User: The target is Two component regulator three Y domain-containing protein, from Bacillus cereus.

Target sequence: MSVYAKDADSKAQQESMKTNIFQVKTSEKVTSVDITRDIETPKVGQGITFTGKAEGSSQPVYQFWVKEDGKWRMAQDYSKTNVFKYTLNKNGEYNVSVYAKDADSKAQQESMKVQVLTIR

Starting minibinder: SKMILKIIETLKPIVNKPLPKAVKLQKKLEAAIKATGSKKAKKKLKRVEKIIDILQDILTGLTILQDAVKEAFN

Co-folded model of the target and the binder:
Amino acid sequence: MSVYAKDADSKAQQESMKTNIFQVKTSEKVTSVDITRDIETPKVGQGITFTGKAEGSSQPVYQFWVKEDGKWRMAQDYSKTNVFKYTLNKNGEYNVSVYAKDADSKAQQESMKVQVLTIR
Amino acid sequence: SKMILKIIETLKPIVNKPLPKAVKLQKKLEAAIKATGSKKAKKKLKRVEKIIDILQDILTGLTILQDAVKEAFN
């Protein structure tokens, strides 16, 4: 039976790695995330609402990143809030990424998805 | 193929692992600049921001490639 477990205790971790007997999982994992927006063809000045939807966890948390003018910023750090509102300030190419994971996960992320927007 | 997807899934954590460390350093440098105006912290912040841009671009590219491969193989 392959199950997930693990703490950061060096002795327990070392023993688990050497024997690889099994790993007990105590939390769910996000298996996928989608991102949608409420405006299909947005224009400069419009506010867009992006919505993330994760699968595989009953307690997902979401992090949003935006690329504008070739620069990334974390627009919304991990929280239960799956909605991110963003207003386009100029024409160009934008990326909006959602990262998702189970609230109890120690991973950096379990799933991600990106939308590419070209505004003319 | 399944091998390309497995390679991508192996690469994502390697690229993704330094990202939260870089973000934490970014926040520390921003606080230091606000408190003292340090020119050294400003220079380091620009370097850290470039690192974040590179990591996010790589992760985005891997994700787009992964999605394209999955769509091609149904």

Advisor: All structures and binding effects discussed here are predicted by computation rather than measured.

User: What do the binder mutations N16D and Q56V do in the first trial?

Advisor: N16, on helix 1, grazes target Q108 and Q109. Q56, on helix 2, rests against target W65 and W72 and hydrogen-bonds to Y99. Predicted affinity is much lower than for the starting design, which remains the reference, the best design so far. D16 hydrogen-bonds to Q109, while V56 keeps both tryptophan contacts but cannot bond to Y99. That loss may matter, though either mutation could be responsible.

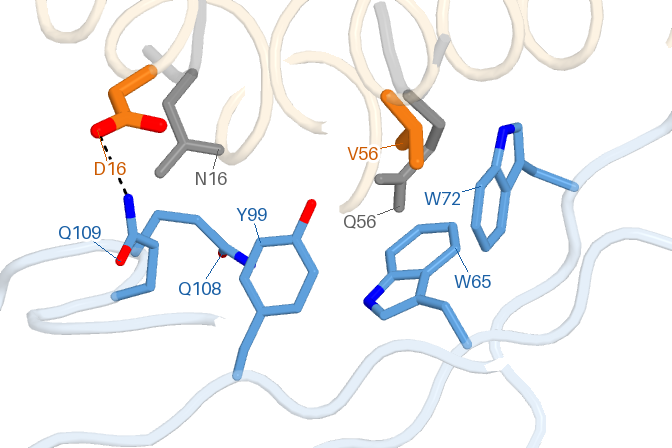
N16D and Q56V, old side chains gray and new ones orange, with target W65, W72, Y99, Q108 and Q109 in blue. Here and below, any dashes link polar atoms that lie close in one sampled model; the text goes by what most predictions agree on, which may be fewer bonds.

User: What about I52K with Q56E?

Advisor: I52, on helix 2, shares target W65 with Q56. Predicted affinity decreases sharply. Both new residues keep the old contacts, and K52 adds a hydrogen bond to the backbone of target W72. The contacts don't explain the drop, but partly burying charges against aromatic rings may be costly.

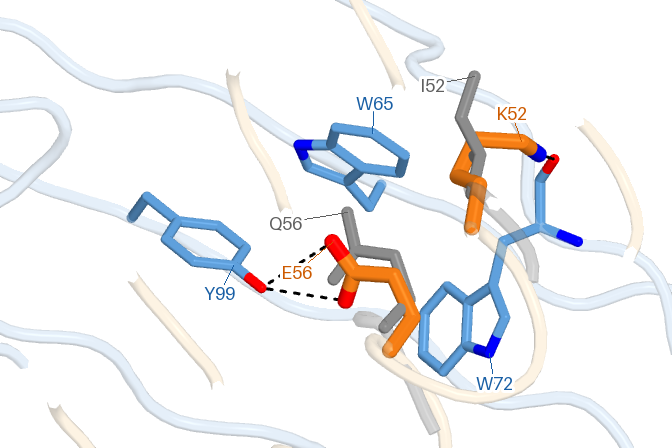
I52K and Q56E beside target W65, W72 and Y99.

User: And I52D with D57N?

Advisor: I52 lies against target W65, while D57, also on helix 2, forms a salt bridge with target K67 and a hydrogen bond with W72. Predicted affinity is far lower. No reliable bound structure emerges, so blaming the lost hydrophobic side chain or the lost charge pair is conjecture.

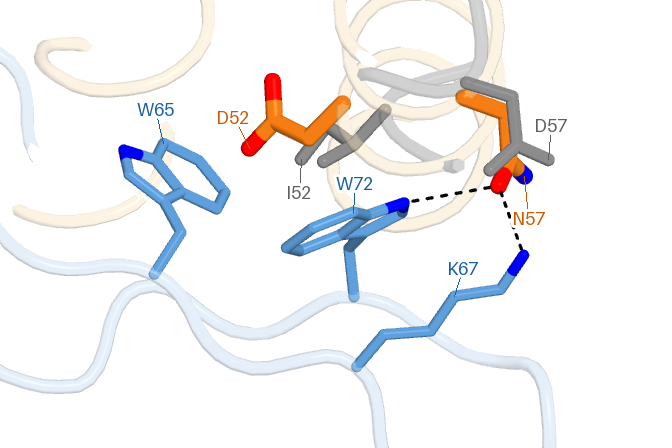
I52D and D57N with target W65, K67 and W72.

User: How does L19Q with Q56K fare?

Advisor: L19, on helix 1, brushes target W65 and Y99, both also contacted by Q56. Predicted affinity is about the same, so the reference stays. Q19 grazes Y99, and K56 keeps both tryptophan contacts and the Y99 hydrogen bond. Lysine may mimic glutamine by offering a long stem and a tip that donates hydrogen bonds.

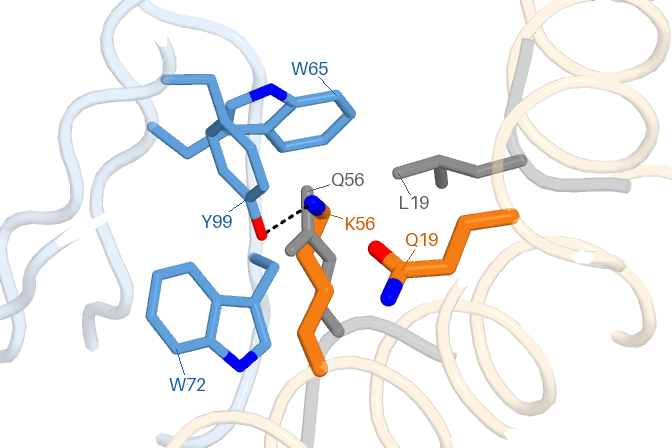
L19Q and Q56K near target W65, W72 and Y99.

User: What does D53K do alone?

Advisor: D53, on helix 2, leans on target W72 and hydrogen-bonds to its backbone. The mutation greatly decreases predicted affinity. K53 loses both contacts and puts a positive charge near target K67. The lost bond and the repulsion probably outweigh new packing elsewhere against target W72, M112 and K113.

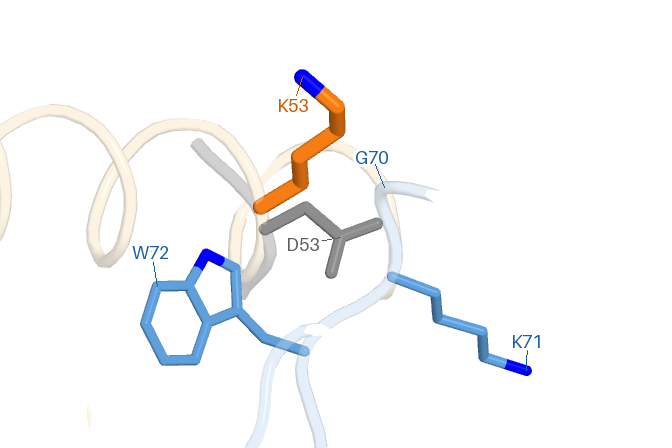
D53K with target G70, K71 and W72.

User: And L19I with D53R?

Advisor: L19 only skims target W65 and Y99, whereas D53 holds the W72 backbone. Again, predicted affinity is much lower. The binder cannot be placed with confidence. Arginine may suffer the same repulsion as lysine, though L19I could contribute.

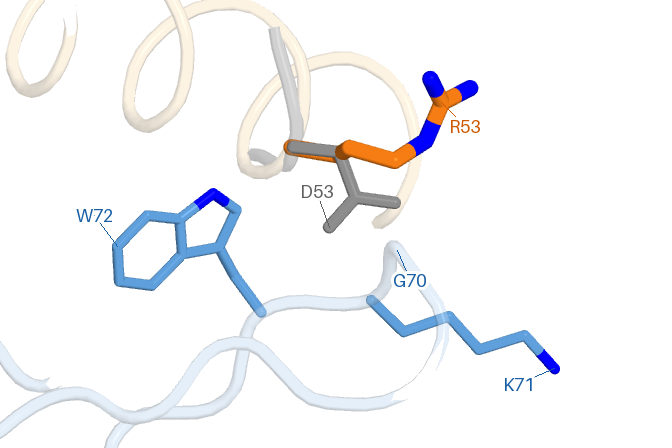
D53R beside target G70, K71 and W72.

User: What happens with D53V and Q56Y?

Advisor: The original residues hydrogen-bond to target W72 and Y99, respectively. Predicted affinity decreases steeply, and there is no dependable structure to inspect. Valine's side chain cannot hydrogen-bond, and tyrosine might crowd the target's rings.

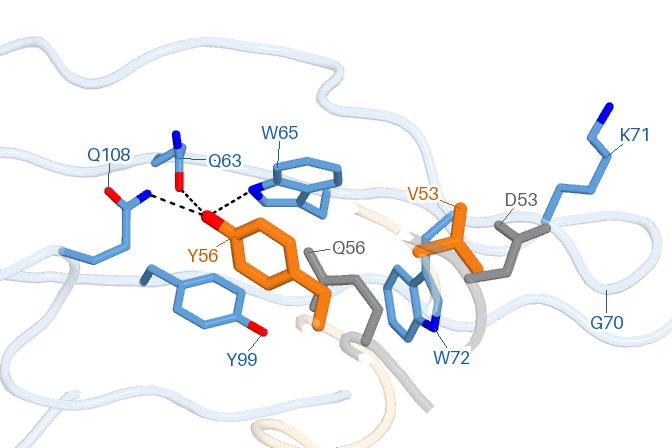
D53V and Q56Y with target residues including W65, W72 and Y99.

User: What about P20K?

Advisor: P20, on helix 1, sits against target Q108. Predicted affinity is higher, and this design becomes the reference. K20 keeps that contact and hydrogen-bonds to the backbone of target K106, while binder K27 gains contact with target M74. Lysine's reach into this target loop probably helps, and removing proline may also steady the helix.

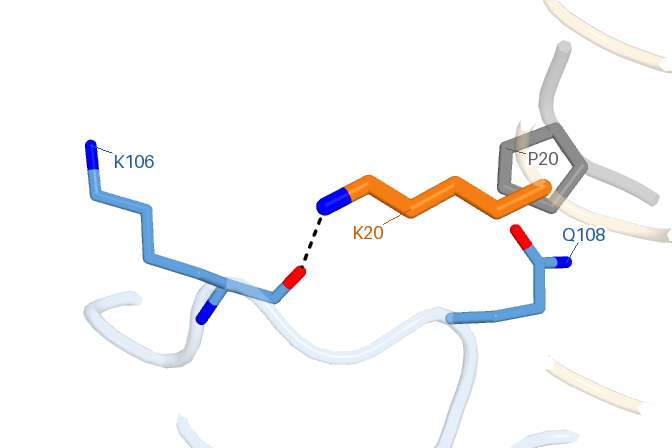
P20K with target K106 and Q108.

User: With K20 carried forward, what does Q66E do?

Advisor: Q66, on helix 2, has no lasting contact with the target. Predicted affinity is essentially unchanged, and the mutation is not kept. E66 finds no steady partner either, which likely explains why.

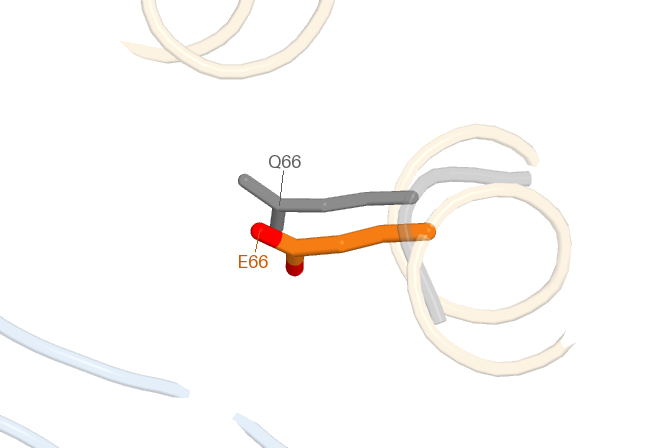
Q66E, with no target residue close enough to draw.

User: How about Q56N with D57E?

Advisor: In the reference, Q56 touches target W65, W72 and Y99, and D57 engages K67 and W72. Predicted affinity is far lower. The hydrogen bonds and salt bridge survive, but N56 no longer packs against Y99, and E57 presses on K67 and W72. Side-chain length may matter at either position.

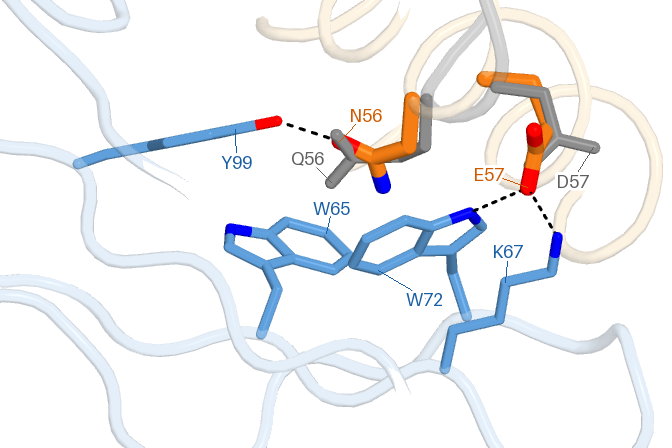
Q56N and D57E with target W65, K67, W72 and Y99.

User: And L19A by itself?

Advisor: L19 rests on target Q108 in the reference. Trimming it decreases predicted affinity greatly. A19 makes no steady target contact, suggesting that alanine is too small to fill this space or to support the neighboring binder residues.

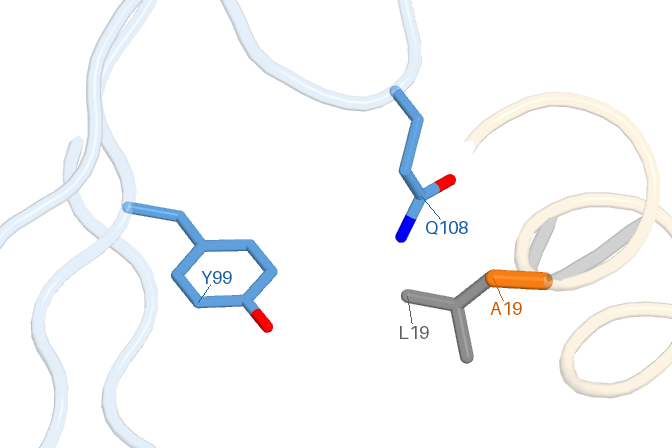
L19A near target Y99 and Q108.

User: What comes of Q56I with D57N?

Advisor: Q56 hydrogen-bonds to target Y99, and D57 pairs with the charge of target K67. Predicted affinity is much lower. I56 touches only the two tryptophans, and N57 hydrogen-bonds to K67 and W72 without a salt bridge. Either loss could matter, as could binder K20 and L59 slipping off target Q108 and M112.

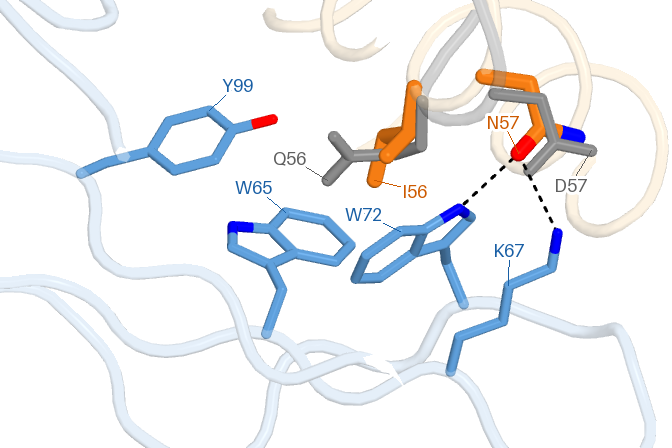
Q56I and D57N beside target W65, K67, W72 and Y99.

User: What about L19R with V23L?

Advisor: L19 contacts target Q108, and V23, a turn along helix 1, contacts target W65. There is a large decrease in predicted affinity. R19 only grazes the target, L23 stays on W65, and binder K20 and K27 lose their contacts with target K106 and M74. The larger side chains may displace helix 1.

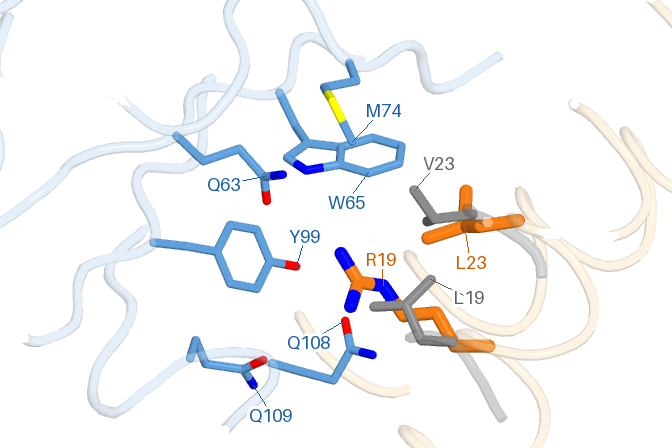
L19R and V23L with target residues including W65, M74 and Q108.

User: And V23F alone?

Advisor: V23 nestles against target W65. With phenylalanine, predicted affinity is far lower. F23 reaches target W65 and M74, and binder E49 gains a salt bridge with target K71, but the same K20 and K27 contacts vanish. This again suggests that bulk here shifts helix 1.

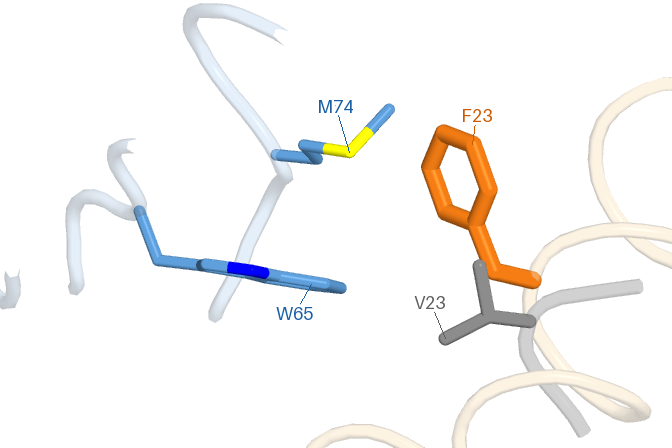
V23F with target W65 and M74.

User: How do K12F and D53N fare?

Advisor: K12, on helix 1, hardly reaches target M112, while D53 bonds to the backbone of target W72. Predicted affinity holds roughly level, so neither is kept. F12 settles against M112, and N53 hydrogen-bonds to the backbones of target G70 and W72. Position 53 may need hydrogen bonding more than negative charge, although the mutations could offset each other.

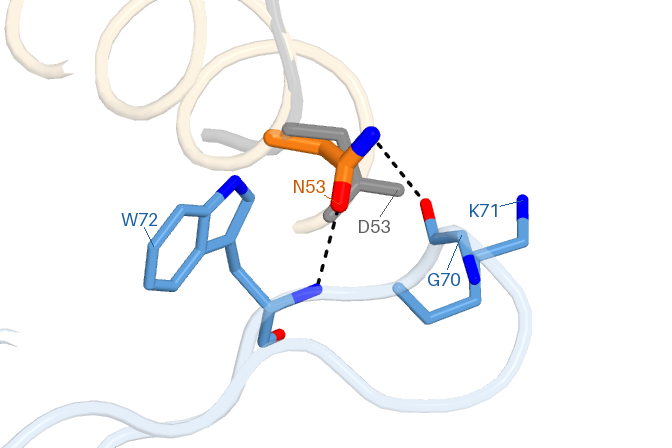
D53N near target G70, K71 and W72.

User: What about K20Y with Q56V?

Advisor: K20 bonds to the backbone of target K106, and Q56 to target Y99. Predicted affinity is lower. Y20 still lies on target Q108 and V56 on the tryptophans, but both hydrogen bonds are gone, a plausible cause of the decline.

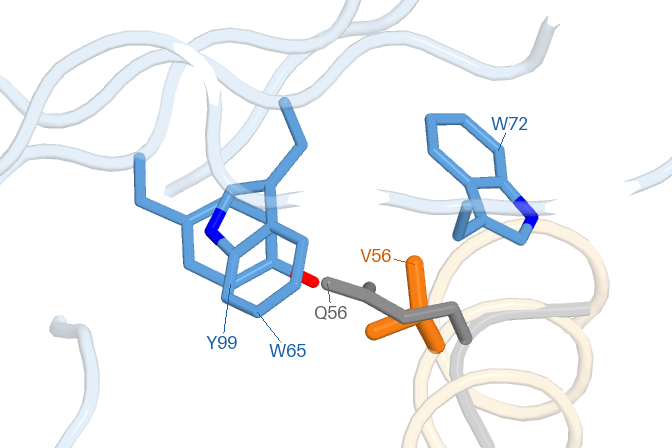
Q56V with target W65, W72 and Y99.

User: And V23I with D53Q?

Advisor: V23 touches target W65, and D53 holds target W72. Predicted affinity stays about the same, leaving the reference in place. I23 keeps the W65 contact, while Q53 preserves the W72 packing and backbone bond and also touches target K71. Both appear to do their predecessors' jobs.

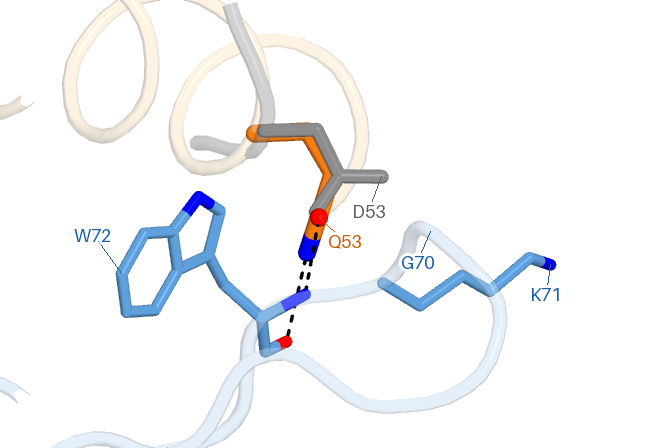
D53Q beside target G70, K71 and W72.

User: What does V23I do with Q66R?

Advisor: V23 sits on target W65, while Q66 has no steady target partner. Predicted affinity increases, and both mutations enter the reference. I23 stays on W65, and R66 hydrogen-bonds to the backbone of target M112 despite the nearby positive K113. Binder N16 trades a hydrogen bond to target Q109 for packing against Q108. Arginine's new bond is a plausible reason for the gain, but neither mutation is tested alone.

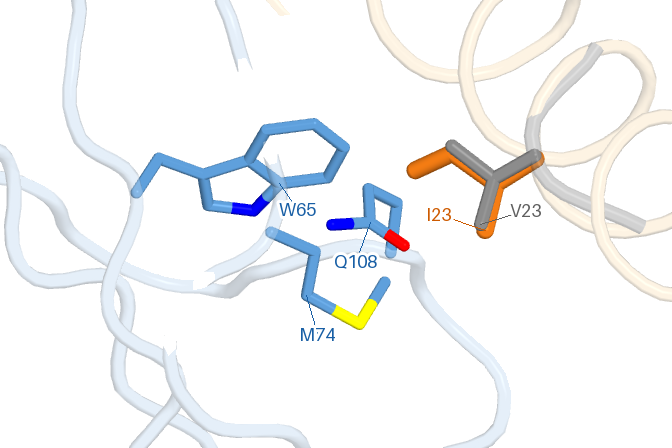
V23I with target W65, M74 and Q108.

User: How about L19Y with Q56F?

Advisor: L19 meets target Q108, and Q56 fits among target W65, W72 and Y99. Predicted affinity is much lower than the new reference's. The modelled complex is too uncertain to give contacts. Two added rings may overcrowd the site, and phenylalanine cannot replace the Y99 hydrogen bond.

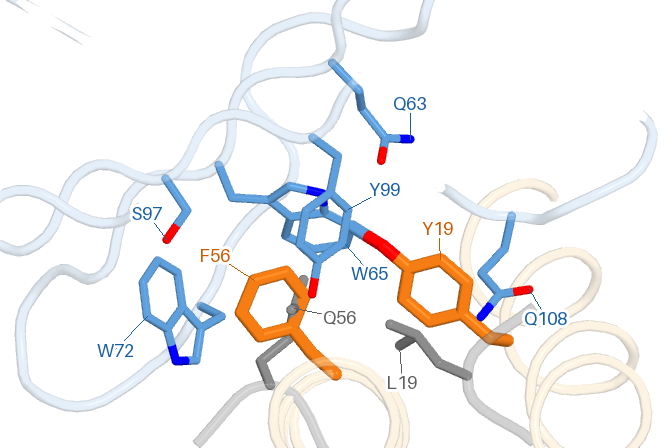
L19Y and Q56F with target residues including W65, W72, Y99 and Q108.

User: Which design is best overall?

Advisor: The one carrying P20K, V23I and Q66R. Its predicted affinity is far higher than the starting design's, and its interface is modelled with confidence.

Final sequence: SKMILKIIETLKPIVNKPLKKAIKLQKKLEAAIKATGSKKAKKKLKRVEKIIDILQDILTGLTILRDAVKEAFN

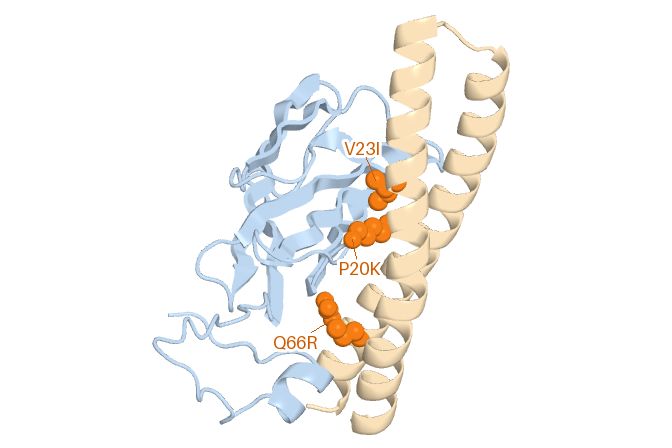
The final complex, target pale blue and binder pale orange, with side chains that differ from the start as orange spheres.

User: What does this target want from a binder?

Advisor: The predictions favor modest hydrophobic side chains and well-placed hydrogen bonds around target W65, W72 and Y99. On binder helix 1, that means leucine at 19 against target Q108, lysine at 20 reaching the K106 backbone, and valine or isoleucine at 23 against W65.

On helix 2, they favor isoleucine at 52 against target W65, aspartate or perhaps an amide at 53 for the W72 backbone, glutamine or possibly lysine at 56 for Y99, and aspartate at 57 for K67. Arginine at 66 may help through the M112 backbone. Binder L59, T60, T63 and I64 cover target M112 and V114, while binder K27 and D67 form salt bridges with target D77 and K113, though no trial varies these six.

The predictions argue against lysine at 53, alanine at 19 and phenylalanine at 23. Less certainly, because the mutations come in pairs, they disfavor charges at 52, arginine or valine at 53, replacing D57, and hydrophobic, aromatic, acidic or shorter side chains at 56.